# Replacements in an antibody Fv directed at a phage gp6-like head-tail connector protein

The antibody Fv covers a largely hydrophobic, helical surface of the phage gp6-like head-tail connector protein, together with neighbouring loops that carry both polar and nonpolar side chains. All structures and binding effects described here are computed, not measured.

Target sequence: MNGKPVSTEEFKKFLNLEGIDLDEDALELTLDAAISYCNKRNETEYTKDNCPKEVRLAILGLATHYFENRTGDASQSQTVVLKGVDRLLDIAREKISL

Starting design: VH: QVQLVQSGAEVKKPGASVKVSCKAFGYTFTFVFIHWVRQAPGQGLEWVGWIIFDKGVTKYAQKFQGRVTMTRDTSISTAYMELSRLRSDDTAVYYCARDPLTGLFRQEEVWGQGTMVTVSS VL: DIQMTQSPSSVSASVGDRVTIACRASQDVFFRFNWYQQRPGKAPQLLIYAVTYLQSGVPSRFSGSGSGTDFTLTINSLQPEDFATYYCQQGSDYPFTFGGGTKLEIK

The two are predicted to dock like this:
């Protein structure tokens, strides 16, 4: 069983929500959606053991966007967020293609 | 499109309390951080704490623990910060800001206009 | 608390100049590092987040760099609207803290 490239606990810590009892199911759902996007975008199944730091940051940033917008309360353009995410993912692909 | 409008300036005596309001227009109905940051005249910025708007969960800087209370009323999209046992060094402009201070992929952080609180004998 | 040390505390410059502002954190803040601009009489505005990313609407003459504990804001070809105070800020550990500010004045 391969671990997720980013755990729900890590995502919660990233949001500065450590020790706070919140919508755990929503956190997990939005994190998994972000992982799925990044995996598909780079055609790679990222795991705890193989995930570059750029991909981890892309996952965290996208998951945060999804979590903020899960009720339709959008604070940022999805296009702008995805451009930042895609830039990080492209860096990770370049490192792999050596 | 999101705007934060704060209550007007306050003049208080030492030992009193002040309650500053921050009303959101637009998209402040779900999970969002409302931060409070203050700035003494001619000085830098100091983080006071945050409230998660939909849950009412708070986090305060230790310096303000026991003197600050952050609340909100979701029915009118308004957050509040109350500071008690005021001292002269609490004189500052108090800002509310919507969005977490996480610093990642958040491109539209919104600040209120500020509320001057003057504490004088 | 994470201390954020900015330098210089003020700088006098002309339109068209290049200015560099430094900020040092007392411990690693990773990517949880931002720059704010504050014009006189106005609320602070987010300028750069996650070390290098420009907030929406911020001109490309602004750039951020650095890693770990040492960070730099660079403004190329200063414009009249850039004369303001600049603050660095960390969101890595509570309490969140700001640098002391750098006041950029017109020469």
């Amino acid at each position: 069983m391969n671990g997720k490239p980013v755990s729900t606990e890590e995502f919660k810590k990233f949001l500065n929500l450590e020790g706070i009892d919140l919508d755990e199911d929503a956190l997990e759902l939005t994190l998994d959606a972000a992982i799925s996007y990044c995996n598909k975008r780079n055609e790679t199944e990222y795991t705890k053991d193989n995930c570059p730091k750029e991909v981890r940051l892309a996952i965290l940033g996208l998951a945060t966007h999804y979590f903020e917008n899960r009720t339709g309360d959008a604070s940022q353009s999805q296009t702008v967020v995805l451009k930042g995410v895609d830039r990080l993912l492209d860096i990770a692909r370049e490192k792999i293609s050596l | 499109q999101v705007q934060l409008v704060q209550s007007g300036a306050e003049v208080k005596k030492p030992g009193a309390s002040v309650k500053v309001s921050c009303k959101a227009f637009g998209y402040t109905f779900t999970f969002v951080f409302i931060h409070w940051v203050r700035q003494a005249p001619g000085q830098g910025l100091e983080w006071v704490g945050w409230i998660i708007f939909d849950k009412g969960v708070t986090k305060y800087a230790q310096k303000f623990q026991g003197r600050v209370t952050m609340t909100r009323d979701t029915s009118i999209s308004t957050a509040y910060m109350e500071l008690s046992r005021l001292r002269s060094d609490d004189t500052a402009v108090y800002y509310c800001a919507r969005d977490p201070l996480t610093g990642l992929f958040r491109q539209e952080e919104v600040w209120g206009q500020g509320t001057m609180v003057t504490v004088s004998s | 608390d994470i201390q954020m040390t900015q330098s210089p505390s003020s700088v006098s410059a002309s339109v068209g100049d290049r200015v560099t502002i430094a900020c040092r954190a007392s411990q690693d803040v990773f990517f949880r590092f931002n720059w704010y601009q504050q014009r006189p009489g106005k609320a602070p505005q987010l300028l750069i987040y996650a070390v290098t990313y420009l907030q929406s609407g911020v001109p490309s003459r602004f750039s951020g760099s650095g890693s770990g504990t040492d960070f730099t804001l660079t403004i190329n070809s200063l414009q009249p609207e850039d004369f303001a105070t600049y603050y660095c800020q960390q969101g890595s550990d509570y309490p969140f803290t700001f640098g002391g500010g750098t006041k950029l004045e017109i020469k």

Numbering is sequential along each chain and follows no antibody scheme. Initially, heavy-chain CDR-H3 lies against the target helices, CDR-H2 covers target Ile20 and Leu22, and light-chain residues surround target Asn16.

## Round 1: heavy-chain Tyr27Arg and Phe31Ser

With heavy-chain Tyr27Arg and Phe31Ser, the Fv is predicted to bind more weakly, and the starting design remains the current lead. In CDR-H1, Phe31 rests on target Leu22 and Phe67, while Tyr27 only grazes target Asp73 and Ala74. The variant cannot be placed reliably. Lost aromatic packing is a plausible cause, but the two replacements are not separated.

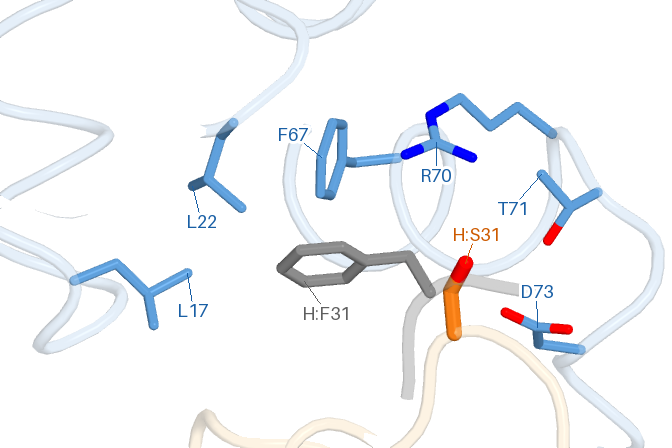
Heavy-chain Phe31Ser near target Leu22 and Phe67, with the old side chain gray, the new one orange and target residues blue. In every panel, a dashed line is a polar contact in that particular model; the text counts only contacts that most of the models share.

## Round 2: heavy-chain Asp99Lys and light-chain Phe31Tyr

Combining heavy-chain Asp99Lys with light-chain Phe31Tyr gives a design predicted to bind more tightly, and both are kept. Position 99 in CDR-H3 makes no persistent target contact with either charge. In CDR-L1, Phe31 lies against target Leu57, whereas Tyr31 has no stable partner in this model. Heavy-chain Leu101 gains a backbone hydrogen bond to target Glu68, while heavy-chain Leu104 leaves target Gly61. The benefit may be an indirect adjustment of CDR-H3 and cannot be assigned to either replacement.

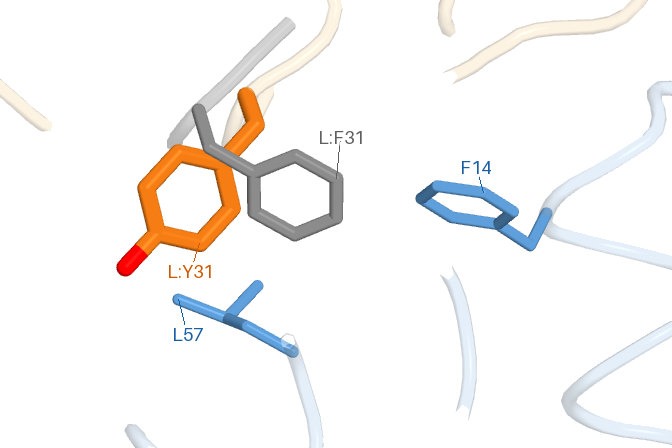
Light-chain Phe31Tyr beside target Phe14 and Leu57.

## Round 3: heavy-chain Gly103Leu

The heavy-chain Gly103Leu variant is predicted to bind more weakly than the current lead and is dropped. Gly103 has no lasting target contact, and the leucine variant yields no dependable bound structure. CDR-H3 may need the flexibility or small size of glycine here.

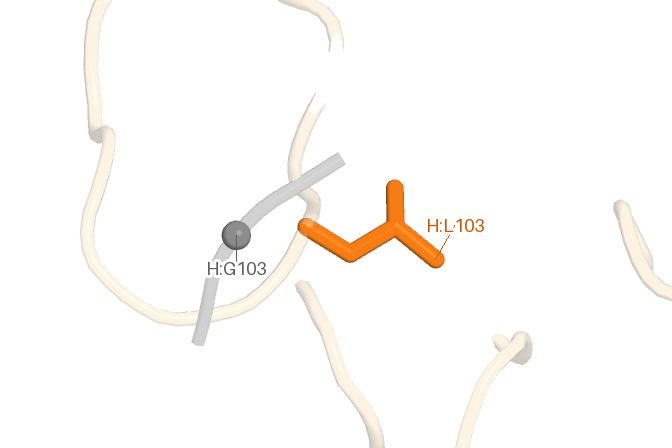
Heavy-chain Gly103Leu, with no target residue near enough to be drawn.

## Round 4: heavy-chain Val57Leu and Gln107Asn

With heavy-chain Val57Leu and Gln107Asn, the design is predicted to bind more tightly and becomes the current lead. Position 57 in CDR-H2 brushes target Ile20 and Leu22 both before and after, and shortening residue 107 in CDR-H3 removes a marginal contact with target Gln76. New packing appears elsewhere: heavy-chain Thr102 on target Thr64, heavy-chain Leu104 on target Gly61, and light-chain Phe30 on target Phe14. Together, these conservative replacements may help the loops settle.

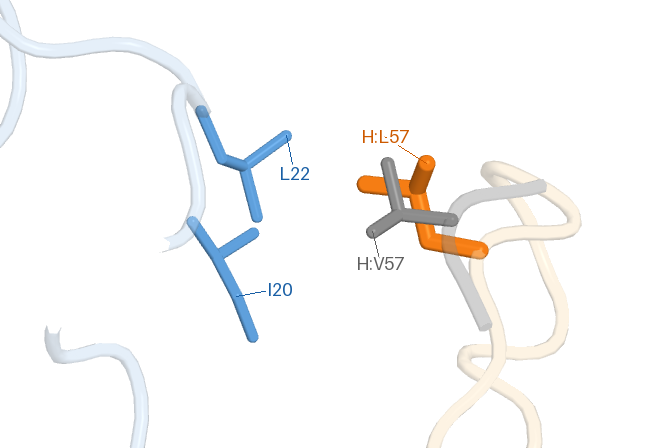
Heavy-chain Val57Leu beside target Ile20 and Leu22.

## Round 5: light-chain Tyr31His

Light-chain Tyr31His gives an Fv predicted to bind more weakly, so tyrosine stays. In the current lead Tyr31 does lie against target Leu57, but histidine meets target Phe14 instead. The heavy chain gains packing on target Leu17 and Ile20 and loses some on target Leu22 and Gly61. A smaller, more polar ring probably covers the leucine less well.

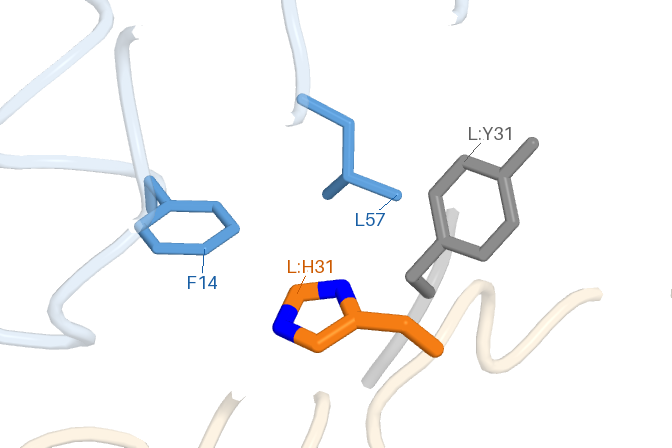
Light-chain Tyr31His with target Phe14 and Leu57.

## Round 6: light-chain Arg32Gln and Tyr53Trp

The design carrying light-chain Arg32Gln and Tyr53Trp is predicted to bind more weakly, and neither is kept. Arg32 in CDR-L1 lies against target Phe14 and hydrogen-bonds to its backbone and to target Asn16. Glutamine retains only the backbone bond. Position 53 in CDR-L2 trades a glancing contact with target Leu88 for one with Arg87, and packing elsewhere on target Phe14, Thr64 and Ser77 is lost. Glutamine's shorter reach is a likely contributor, although it is not tested alone.

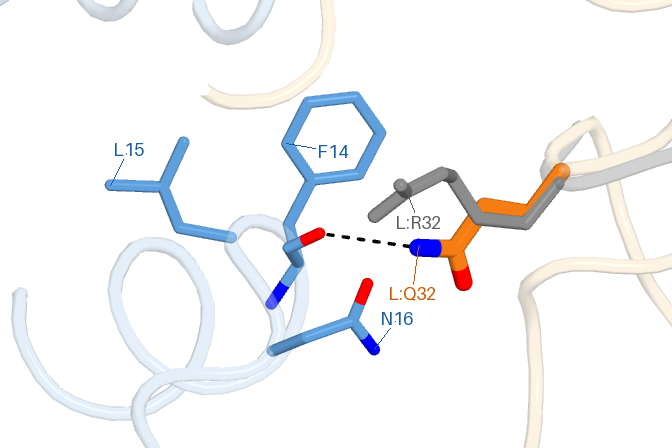
Light-chain Arg32Gln beside target Phe14, Leu15 and Asn16.

## Round 7: light-chain Tyr94Lys

After light-chain Tyr94Lys, predicted binding is essentially unchanged, and the current lead stands. Both residues at this CDR-L3 position hydrogen-bond to the backbone of target Asn16, but only tyrosine also packs against it. A new contact between heavy-chain Lys59 and target Ile20 may offset the missing ring.

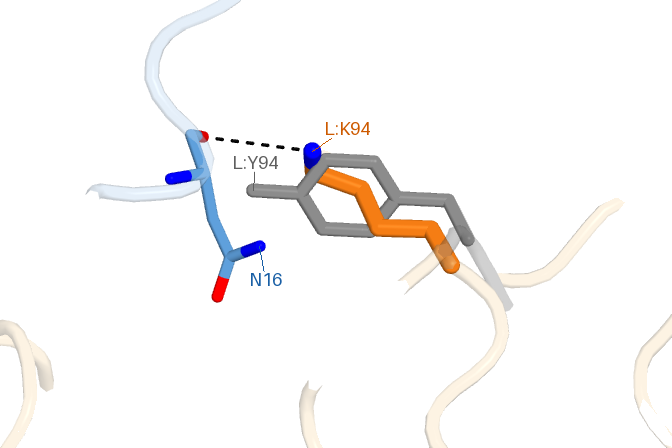
Light-chain Tyr94Lys next to target Asn16.

## Round 8: heavy-chain Asp54Lys

The heavy-chain Asp54Lys variant is predicted to bind more tightly and is carried forward. Asp54 in CDR-H2 has no consistent target partner, and lysine only just reaches target Thr71, so direct contacts explain little. Because target Asp73 is nearby, exchanging a negative charge for a positive one may improve the local electrostatics.

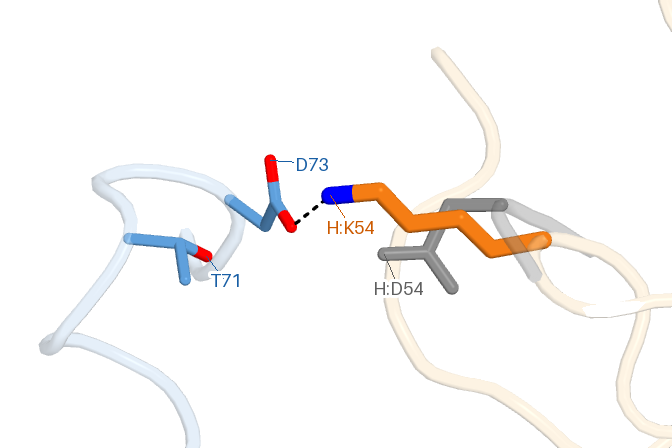
Heavy-chain Asp54Lys near target Thr71 and Asp73.

## Round 9: heavy-chain Phe105Ser and light-chain Phe96Thr

With heavy-chain Phe105Ser and light-chain Phe96Thr, the Fv is predicted to bind far more weakly, and both are discarded. Phe105 in CDR-H3 covers target Gly61, Val81, Gly84, Val85 and Leu88, where the glycines leave room for a ring. Phe96 in CDR-L3 rests against target Asn16. No reliable complex emerges for the variant. Small polar side chains presumably cannot fill these spaces, though the share of each replacement is unknown.

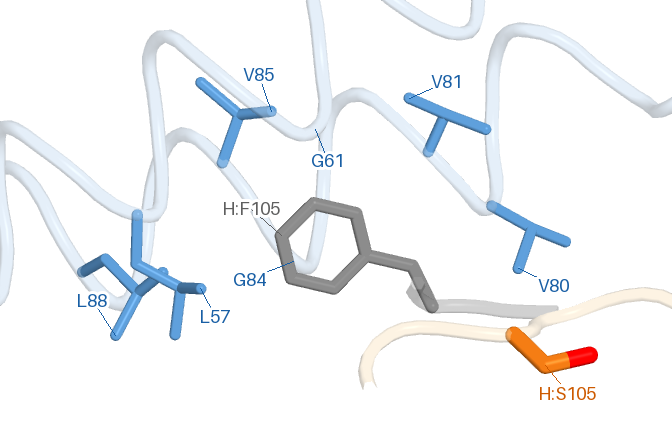
Heavy-chain Phe105Ser, overlaid on the earlier design's pose, among target Gly61, Val81, Gly84, Val85 and Leu88.

## Round 10: heavy-chain Phe31Tyr and Thr102Ile

Pairing heavy-chain Phe31Tyr with Thr102Ile produces a design predicted to bind more weakly, which is set aside. Tyr31 keeps target Phe67 and gains a hydrogen bond to target Asp23, but gives up target Leu22. In CDR-H3, Ile102 adds target Leu15 to threonine's partners, Phe14 and Thr64. Heavy-chain Lys54 also gains a hydrogen bond to target Thr71. However, heavy-chain Leu104 leaves target Phe14 and Gly61, and light-chain Phe30 leaves target Leu60. The lost packing may outweigh the gains, but neither replacement can be singled out.

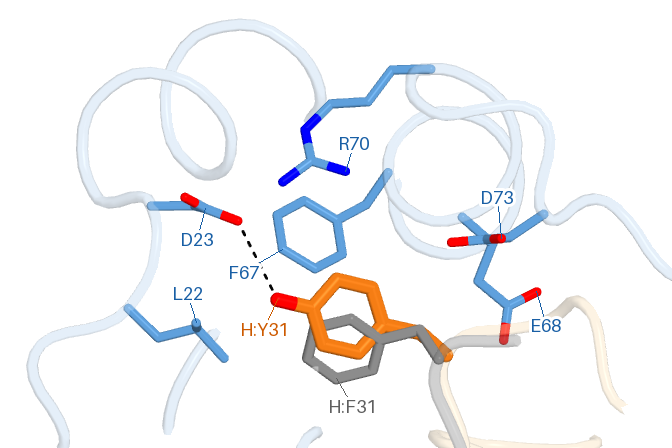
Heavy-chain Phe31Tyr near target Leu22, Asp23 and Phe67.

## Round 11: light-chain Arg32Lys

The light-chain Arg32Lys variant is predicted to bind more weakly, so arginine is retained. Lysine preserves the charge and the interactions with target Phe14 and Asn16, and only the contact of heavy-chain Leu104 with target Phe14 disappears. The contacts leave the result largely unexplained, although a preference for the flat guanidinium group would also fit round 6.

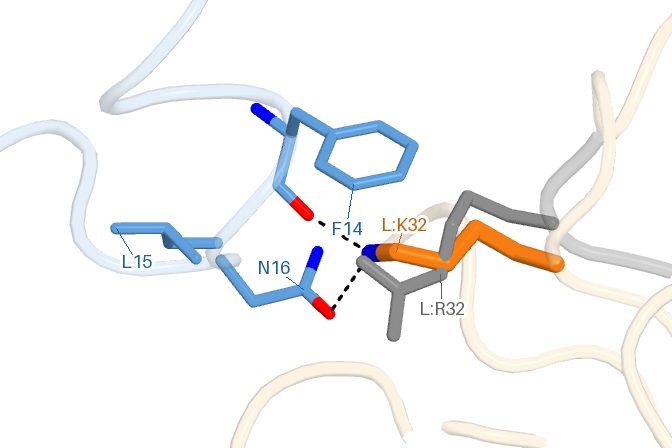
Light-chain Arg32Lys with target Phe14, Leu15 and Asn16.

## Round 12: light-chain Tyr31Leu

With light-chain Tyr31Leu, the design is predicted to bind more weakly and is not adopted. Leucine still meets target Leu57, but adjacent light-chain Phe30 loses target Leu60. Taken with the histidine result, this suggests that a large aromatic ring helps position CDR-L1.

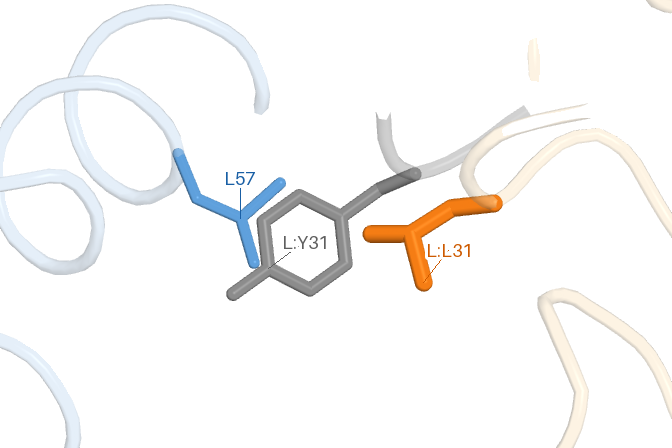
Light-chain Tyr31Leu next to target Leu57.

## Round 13: heavy-chain Phe105Tyr

Heavy-chain Phe105Tyr yields an Fv predicted to bind more weakly, and phenylalanine stays. Tyrosine covers the same target residues, while heavy-chain Thr102 gains target Leu15 and heavy-chain Arg106 gains a backbone hydrogen bond to target Gln76. These contacts do not account for the decline. One possibility is the cost of burying a hydroxyl in a nonpolar site.

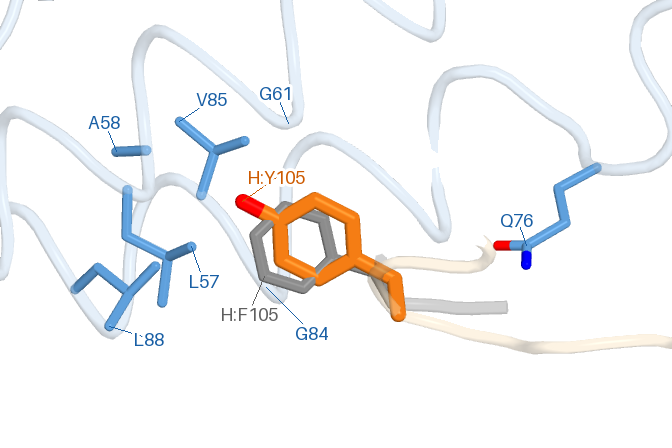
Heavy-chain Phe105Tyr among target Gly61, Gly84, Val85 and Leu88.

## Round 14: heavy-chain Thr102His

The heavy-chain Thr102His variant is predicted to bind more weakly, leaving the current lead in place. Histidine keeps target Phe14 but loses target Thr64. Heavy-chain Leu101 also leaves that threonine, and light-chain Phe30 parts from target Phe14 and Leu60. The polar imidazole seems poorly matched to this mostly hydrophobic surface.

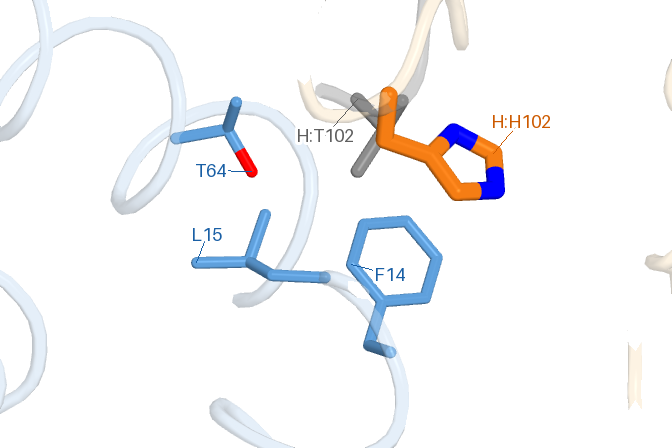
Heavy-chain Thr102His beside target Phe14, Leu15 and Thr64.

## Round 15: heavy-chain Thr102Phe

With heavy-chain Thr102Phe, the Fv is predicted to bind more tightly, and the replacement is kept. Phenylalanine retains target Phe14 and Thr64 and extends to target Leu57 and Gly61. Heavy-chain Leu101 gains target Leu17, although heavy-chain Phe105 gives up target Gly61 and Val81. A large nonpolar ring appears to span a stretch of surface that threonine, isoleucine and histidine do not.

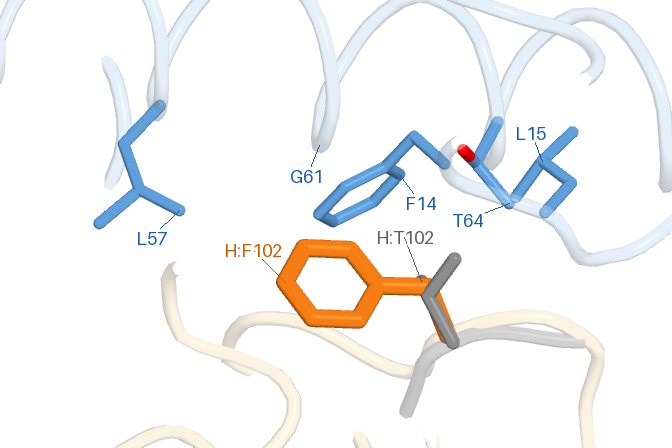
Heavy-chain Thr102Phe among target Phe14, Leu57, Gly61 and Thr64.

## The combined replacements

The best design is that of round 15, carrying heavy-chain Asp54Lys, Val57Leu, Asp99Lys, Thr102Phe and Gln107Asn with light-chain Phe31Tyr. It is predicted to bind far more tightly than the starting design, and its interface is modelled with moderate confidence.

Final design: VH: QVQLVQSGAEVKKPGASVKVSCKAFGYTFTFVFIHWVRQAPGQGLEWVGWIIFKKGLTKYAQKFQGRVTMTRDTSISTAYMELSRLRSDDTAVYYCARKPLFGLFRNEEVWGQGTMVTVSS VL: DIQMTQSPSSVSASVGDRVTIACRASQDVFYRFNWYQQRPGKAPQLLIYAVTYLQSGVPSRFSGSGSGTDFTLTINSLQPEDFATYYCQQGSDYPFTFGGGTKLEIK

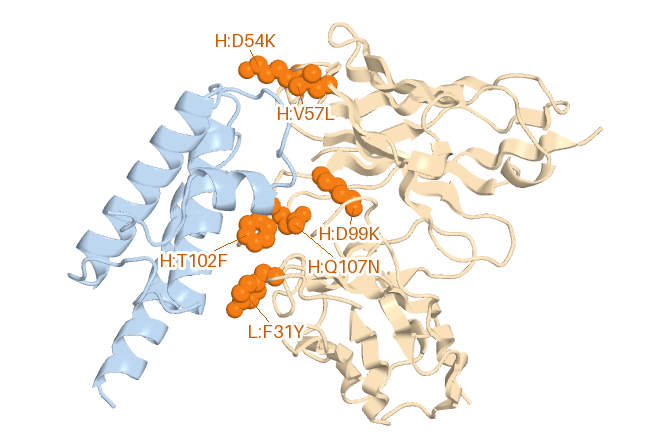
The final complex, with the target pale blue, the Fv pale orange and side chains that differ from the start as orange spheres.

## What the predictions favor on this target

The predictions favor a hydrophobic CDR-H3 against the target helices. Heavy-chain Phe102 bridges target Phe14, Leu57, Gly61 and Thr64, and heavy-chain Phe105 covers target Gly84, Val85 and Leu88. Heavy-chain Leu101 and Leu104 add packing, with glycine preferred at 103. Nearer the edge, heavy-chain Phe31 covers target Leu22 and Phe67, and lysine is favored over aspartate at heavy-chain 54.

On the light chain, the models prefer tyrosine at 31, against target Leu57, and arginine at 32, engaging target Phe14 and Asn16. Light-chain 94 tolerates lysine, which keeps the hydrogen bond to the target backbone.

The predictions argue against exchanging interface aromatics for small polar residues, and against more polar rings at heavy-chain 102 or 105. An added hydrogen bond does not ensure tighter predicted binding, particularly when nonpolar packing is given up for it.